User: What is the target, and where does the antibody sit on it?

Advisor: The target is the flagellar protein FliT from Piscirickettsiaceae, possibly just one domain of it. The site is a helical surface with a hydrophobic patch beside a run of charged and polar residues. All structures and binding outcomes here are computed predictions, not assay measurements.

User: Here is the target sequence: MTPAFLNCLHESQLLLDLAQKGDWDAFIERHSAWSHQVDNVIQSSSKDEPEGTSIRQLLNDVDEIRSLIRHRMTELESQVSSGRQQKQAVKQYLK

And here is the starting antibody Fv: VH: EVQLVQSGAEVKKPGASVKVSCKASGYNITDAIMYWVRQAPGQGLEWIGEIILLFRLINFNEKFKSRATLTVDTSTSTAYLELSSLRSEDTAVYYCARMYADDYWGQGTLVTVSS VL: DIQMTQSPSSLSASVGDRVTITCKASQNVRNFLAWFQQKPGKAPKGLIYSASNLQSGVPSRFSGSGSGTDFTLTISSLQPEDFATYYCQQYRSAPLTFGQGTKVEIK

How are the residues labelled?

Advisor: Numbering is sequential along each chain. Antibody residues carry HC for heavy chain or LC for light chain, and unprefixed residues belong to FliT. Each mutant is made from, and compared with, the current lead, initially the starting design.

User: What happens with HC Leu57Trp, HC Asn59Tyr and HC Ala101Thr together?

Advisor: The combination is predicted to be very harmful. In the lead, HC Leu57 rests against His31, Arg66 and Ile69, HC Asn59 hydrogen-bonds to Arg66, and HC Ala101 touches Ser78. The mutant has no reliable binding pose. Three larger side chains may crowd the interface, but none can be blamed individually.

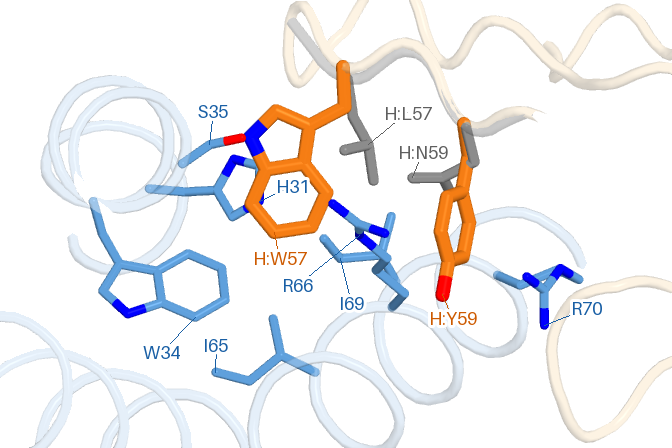
HC Leu57Trp and HC Asn59Tyr overlaid on the lead's pose near His31, Arg66 and Ile69, with old side chains gray, new ones orange and target residues blue. In every panel, a dashed line is a polar contact in that particular model; the text counts only contacts that most of the models share.

User: What about LC Tyr91Gln?

Advisor: This mutation alone is predicted to be very harmful. LC Tyr91, in CDR-L3, lies against Arg70 and makes a backbone hydrogen bond to it, whereas the mutant cannot be placed with confidence. Glutamine keeps the backbone atoms, so the aromatic ring probably matters, either for packing or for shaping the loop.

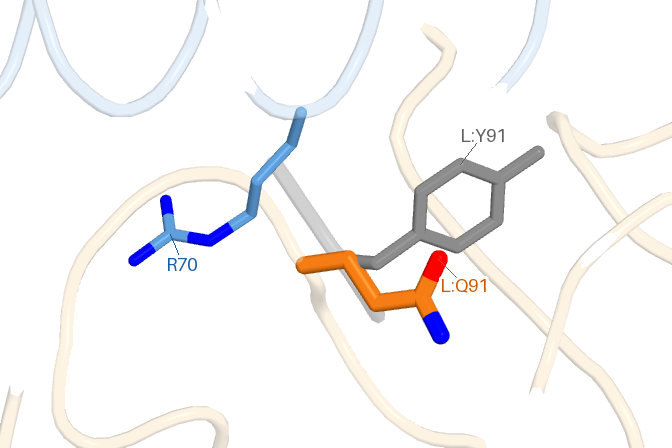
LC Tyr91Gln beside Arg70.

User: And HC Ala32Ser?

Advisor: It is predicted to be harmful. HC Ala32, in CDR-H1, sits against Glu77. Serine adds only a hydroxyl, yet the mutant's pose is uncertain, so the contacts offer no explanation.

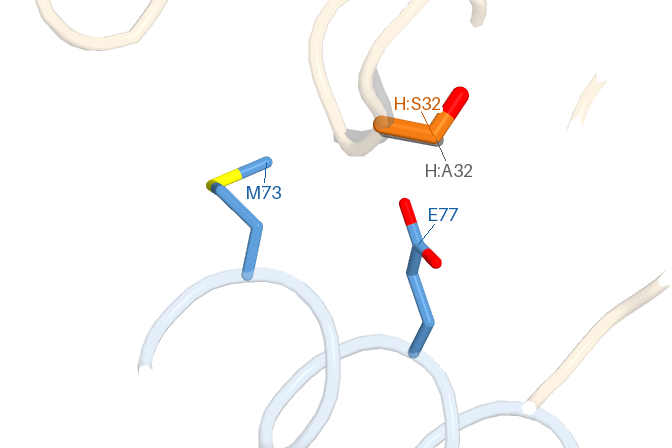
HC Ala32Ser near Met73 and Glu77.

User: How do HC Leu57Val, LC Tyr91Lys and LC Leu96Ile fare together?

Advisor: They are predicted to be strongly harmful, and no dependable pose emerges. Valine shortens the reach of HC Leu57 toward His31, Arg66 and Ile69, while LC Tyr91 and LC Leu96 both originally flank Arg70. Lysine could repel that arginine and again removes the ring, though its share is not isolated.

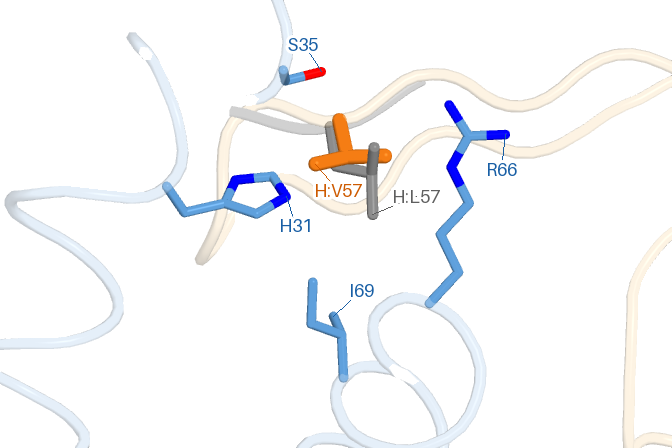
HC Leu57Val superimposed on the lead's pose near His31, Arg66 and Ile69.

User: What comes of HC Ile52Val, HC Phe55Asn and LC Ser93Ala?

Advisor: This mutant is predicted to be very harmful. In CDR-H2, HC Ile52 covers Ile69 and Met73, and HC Phe55 nestles among those two, Trp24, Phe27 and Ile28. LC Ser93 hydrogen-bonds to Asp63. Removing both hydrophobic surface and a hydroxyl plausibly explains why the mutant lacks a trustworthy pose.

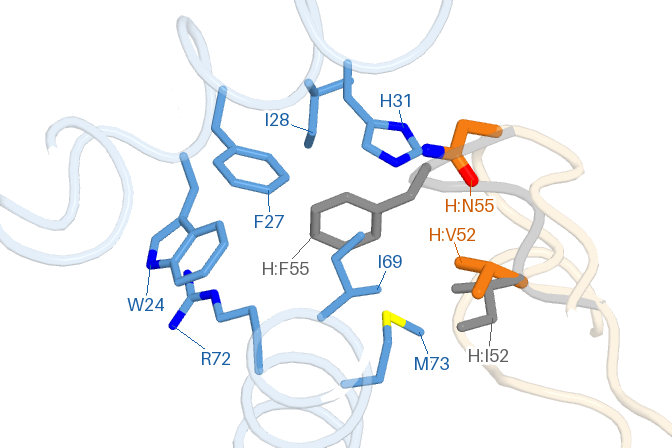
HC Phe55Asn and HC Ile52Val overlaid on the lead's pose near Trp24, Phe27, Ile28, Ile69 and Met73.

User: What does HC Ile52Tyr do?

Advisor: It too is predicted to be very harmful, with no reliable placement. The space against Ile69 and Met73 accommodates a branched aliphatic side chain, and a long ring with a polar tip may not fit there.

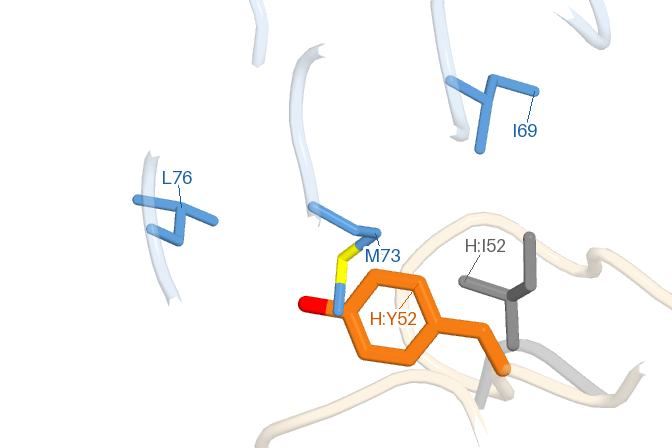
HC Ile52Tyr superimposed on the lead's pose beside Ile69, Met73 and Leu76.

User: How about HC Asp31Asn, HC Glu50Tyr and HC Tyr104Leu?

Advisor: Together they are predicted to be severely harmful, leaving the pose unresolved. HC Asp31 only grazes Met73 and Glu77, and HC Tyr104 only grazes Arg84, but HC Glu50 forms a salt bridge with Arg70. Losing that charge pair is the likeliest cause, although it is not tested separately.

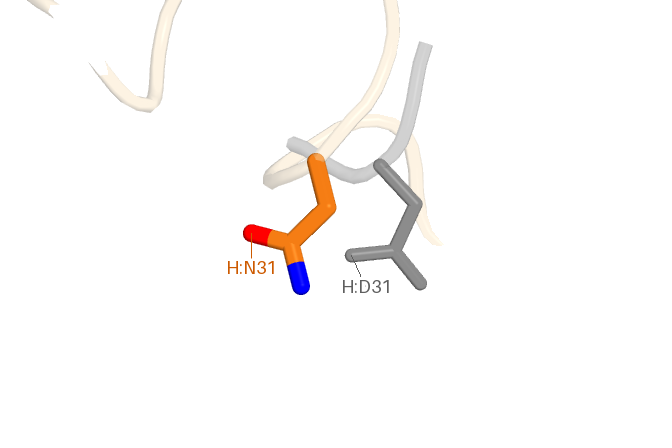
HC Asp31Asn overlaid on the lead's pose, with no target residue close enough to draw.

User: And HC Leu54Arg?

Advisor: The change is predicted to be very harmful. HC Leu54 presses against Ile28 and Met73, while the arginine mutant finds no convincing pose. These nonpolar neighbours probably cannot compensate a charged group for the water it would lose.

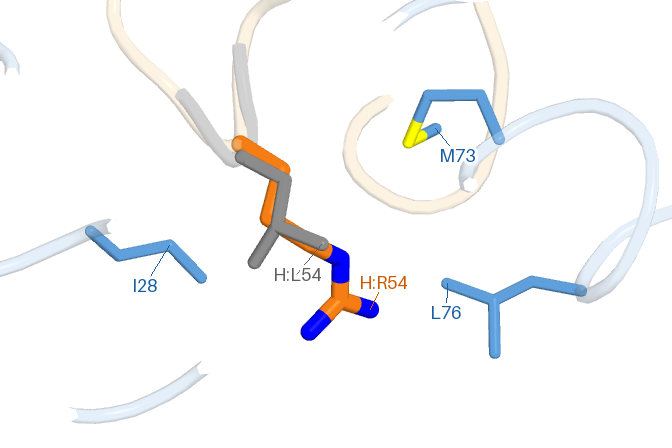
HC Leu54Arg superimposed on the lead's pose near Ile28, Met73 and Leu76.

User: What follows from HC Ala32Thr, HC Phe55Ser and HC Arg98Gln?

Advisor: The trio is predicted to be highly harmful and yields no credible pose. Glutamine removes the positive charge of HC Arg98 near Arg84, which could ease repulsion. However, threonine adds bulk at the Glu77 contact, and serine strips the HC Phe55 ring from the hydrophobic patch, perhaps outweighing any benefit.

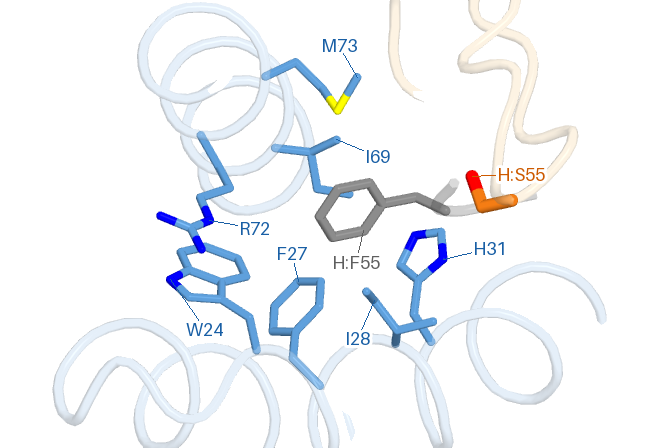
HC Phe55Ser overlaid on the lead's pose near Trp24, Phe27, Ile28, Ile69 and Met73.

User: What is the effect of LC Ala94Asp?

Advisor: It is predicted to be helpful, and this mutant becomes the current lead. LC Ala94 merely brushes Asp63 and Arg70, whereas aspartate forms salt bridges with both Arg66 and Arg70. HC Tyr104 also gains a hydrogen bond to Arg84. The benefit probably comes from placing a negative charge within reach of two arginines.

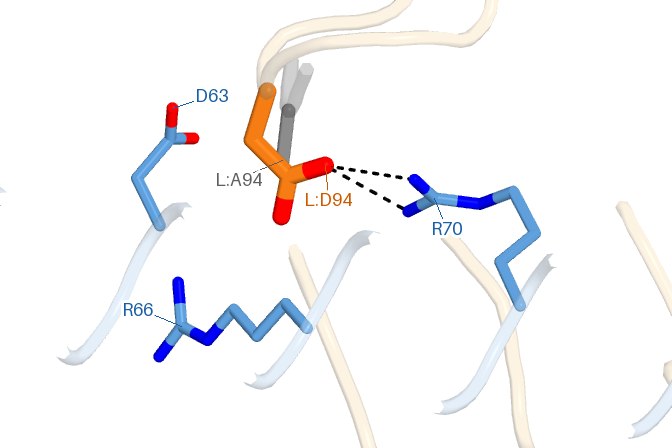
LC Ala94Asp with Asp63, Arg66 and Arg70.

User: What about HC Tyr100Phe?

Advisor: This is predicted to be harmless, with no real gain, so the lead stays. HC Tyr100, in CDR-H3, has no consistent target contact, and phenylalanine just skims Thr74. LC Arg92 picks up packing against Ser67. The hydroxyl appears dispensable.

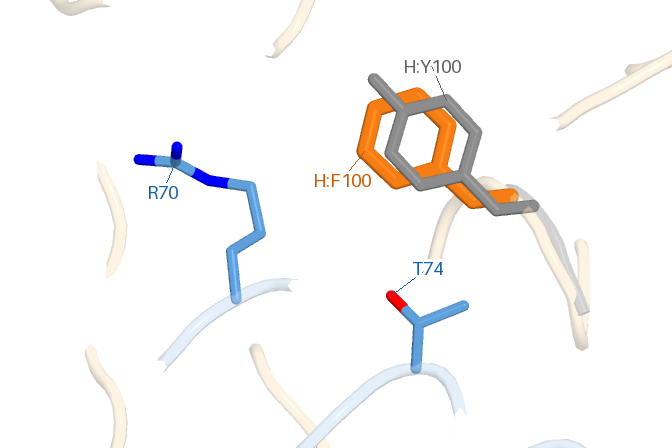
HC Tyr100Phe near Arg70 and Thr74.

User: And HC Asp31Glu?

Advisor: It is also predicted to be harmless, and is not kept. Both acids only graze Met73 and Glu77, so the extra length seems to matter little. The hydrogen bond from HC Tyr104 to Arg84 disappears without evident cost.

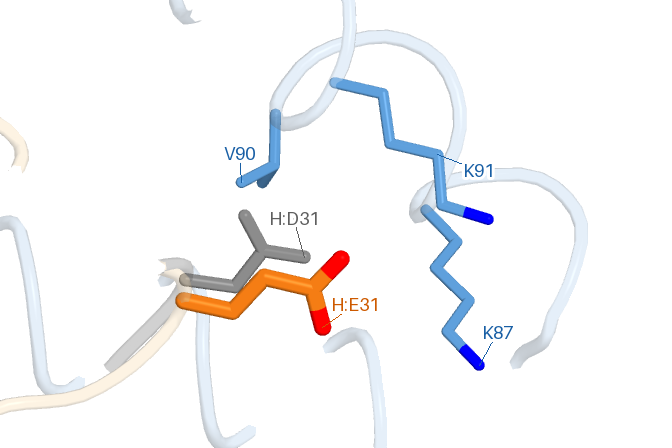
HC Asp31Glu shown with Lys87, Val90 and Lys91.

User: How does HC Ala32Tyr turn out?

Advisor: It is predicted to be very harmful. Tyrosine still rests on Glu77, as alanine does, but LC Arg92 loses its salt bridge with Glu64, and HC Lys65 comes close to the similarly charged Arg66. The bulky ring may shift the antibody enough to disturb distant charge pairs.

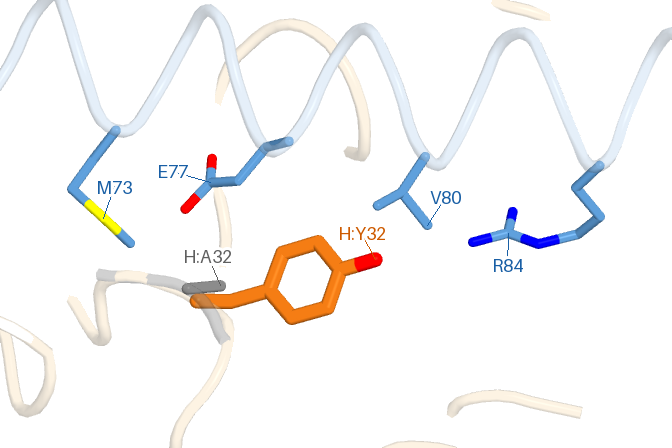
HC Ala32Tyr among Met73, Glu77, Val80 and Arg84.

User: What if HC Asp31Glu, HC Ala32Ser and HC Ile33Ala are combined?

Advisor: The set is predicted to be very helpful, and all three enter the current lead. HC Glu31 stays peripheral and HC Ser32 still meets Glu77. HC Ala33 gives up the isoleucine's contact with Arg70 but retains Met73 and the backbone hydrogen bond to Glu77. New packing joins HC Phe55 to Arg72, HC Ala101 to Thr74 and LC Phe32 to Ser67, while HC Tyr104 loses its hydrogen bond to Arg84.

The smaller HC Ala33 may let the surfaces settle closer, but it is never tested alone. Since HC Asp31Glu alone is neutral and HC Ala32Ser alone hurts the starting design, context appears to matter.

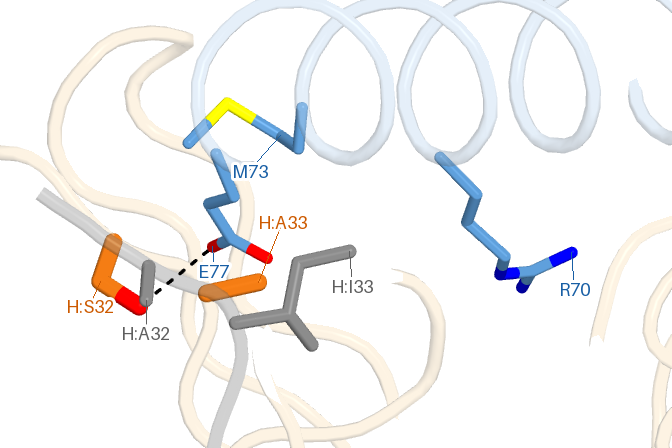
HC Ile33Ala and HC Ala32Ser near Arg70, Met73 and Glu77.

User: What do HC Leu54Phe, HC Phe55Tyr and LC Ser93Gly do?

Advisor: Jointly they are predicted to be very harmful. HC Phe54 only brushes Ile28, Met73 and Leu76, where leucine packs against the first two. HC Tyr55 keeps the backbone hydrogen bond to His31 but loses Trp24 and Arg72, and LC Gly93 drops the hydrogen bond to Asp63. The patch seems sensitive to shape, though the three effects cannot be separated.

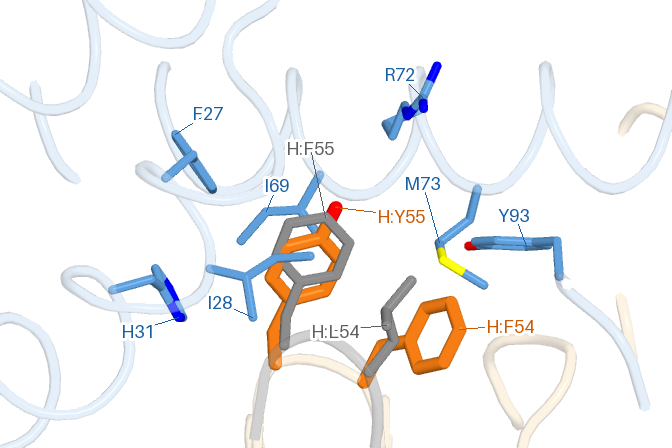
HC Phe55Tyr and HC Leu54Phe near Phe27, Ile28, His31, Ile69, Arg72 and Met73.

User: How about HC Ile52Val, HC Phe55Leu and LC Arg30Ser?

Advisor: This combination is predicted to be strongly harmful, with no dependable pose. Both HC replacements remain hydrophobic but offer less surface to the patch around Ile69 and Met73, and serine cannot reproduce the salt bridge from LC Arg30 to Glu64. Any of these losses may contribute.

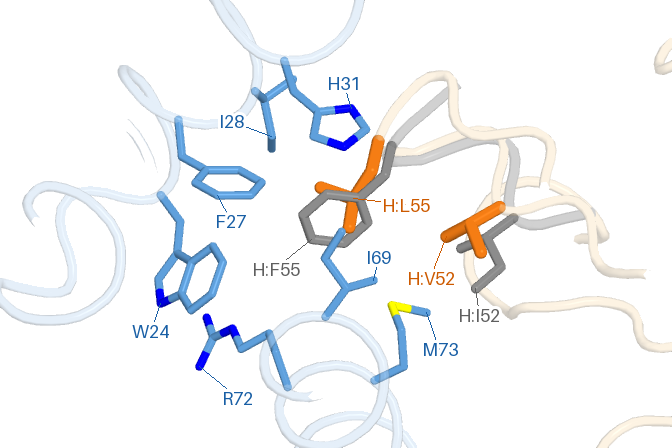
HC Phe55Leu and HC Ile52Val near Trp24, Phe27, Ile28, Ile69 and Met73.

User: And LC Ser93His?

Advisor: It is predicted to be helpful and is carried into the current lead. Histidine preserves the hydrogen bond to Asp63, and neighbouring LC Arg92 goes from simply touching Asp63 to forming a salt bridge with it. The imidazole may help arrange CDR-L3 against this acid.

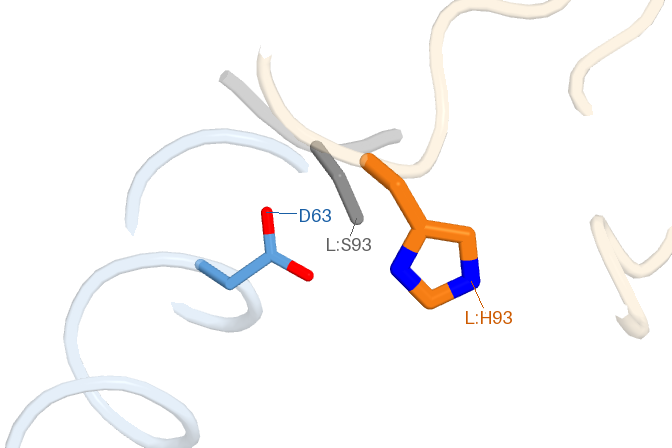
LC Ser93His beside Asp63.

User: What happens with HC Ser32Phe, HC Ala33His and LC Ser56Gln?

Advisor: They are predicted to be harmful, so the lead stands. In the lead, HC Ser32 hydrogen-bonds to Glu77, HC Ala33 meets Met73 and Glu77, and LC Ser56 hydrogen-bonds to Gln85. The mutant binds in a different modelled pose: HC Phe32 lies on Arg66 and Ser67, HC His33 contacts Leu59 and Asp63, and LC Gln56 has no lasting partner. Two rings in CDR-H1 may be too bulky for the original arrangement.

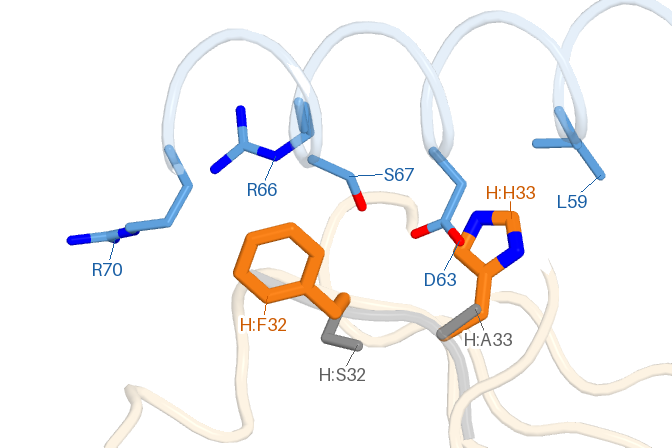
HC Ser32Phe and HC Ala33His near Leu59, Asp63, Arg66 and Ser67, with the old binder laid onto the new pose.

User: Which design comes out best overall?

Advisor: The one carrying HC Asp31Glu, HC Ala32Ser, HC Ile33Ala, LC Ser93His and LC Ala94Asp. It is predicted to bind far better than the start, with a confidently modelled interface.

Its sequence is: VH: EVQLVQSGAEVKKPGASVKVSCKASGYNITESAMYWVRQAPGQGLEWIGEIILLFRLINFNEKFKSRATLTVDTSTSTAYLELSSLRSEDTAVYYCARMYADDYWGQGTLVTVSS VL: DIQMTQSPSSLSASVGDRVTITCKASQNVRNFLAWFQQKPGKAPKGLIYSASNLQSGVPSRFSGSGSGTDFTLTISSLQPEDFATYYCQQYRHDPLTFGQGTKVEIK

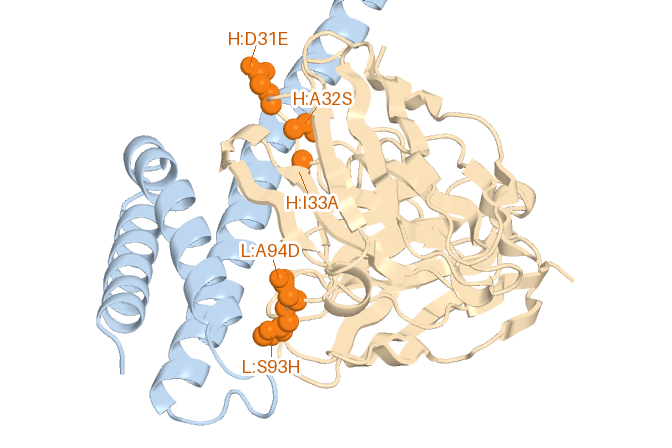
The whole final complex, with the target pale blue, the binder pale orange and side chains differing from the start as orange spheres.

User: So what does FliT want from a binder?

Advisor: The predictions favor closely fitted hydrophobic side chains on the patch formed by Trp24, Phe27, Ile28, Ile69 and Met73, supplied here by HC Ile52, HC Leu54, HC Phe55 and HC Leu57.

Beside it, they favor complementary charges. HC Glu50 pairs with Arg70, LC Asp94 with Arg66 and Arg70, and HC Asp102 with Arg84. LC Arg92 pairs with Asp63 and Glu64, supported by LC Arg30 at Glu64 and a hydrogen bond from LC His93 to Asp63. They also favor keeping aromatic LC Tyr91 by Arg70, and the small HC Ser32 and HC Ala33 together near Met73 and Glu77.

They disfavor a positive charge at HC 54, tyrosine at HC 52 and bulky rings at HC 32. Every mutant replacing HC Phe55 also fares much worse, though always alongside other mutations. Conservative changes at HC 31 and HC 100 appear to matter little.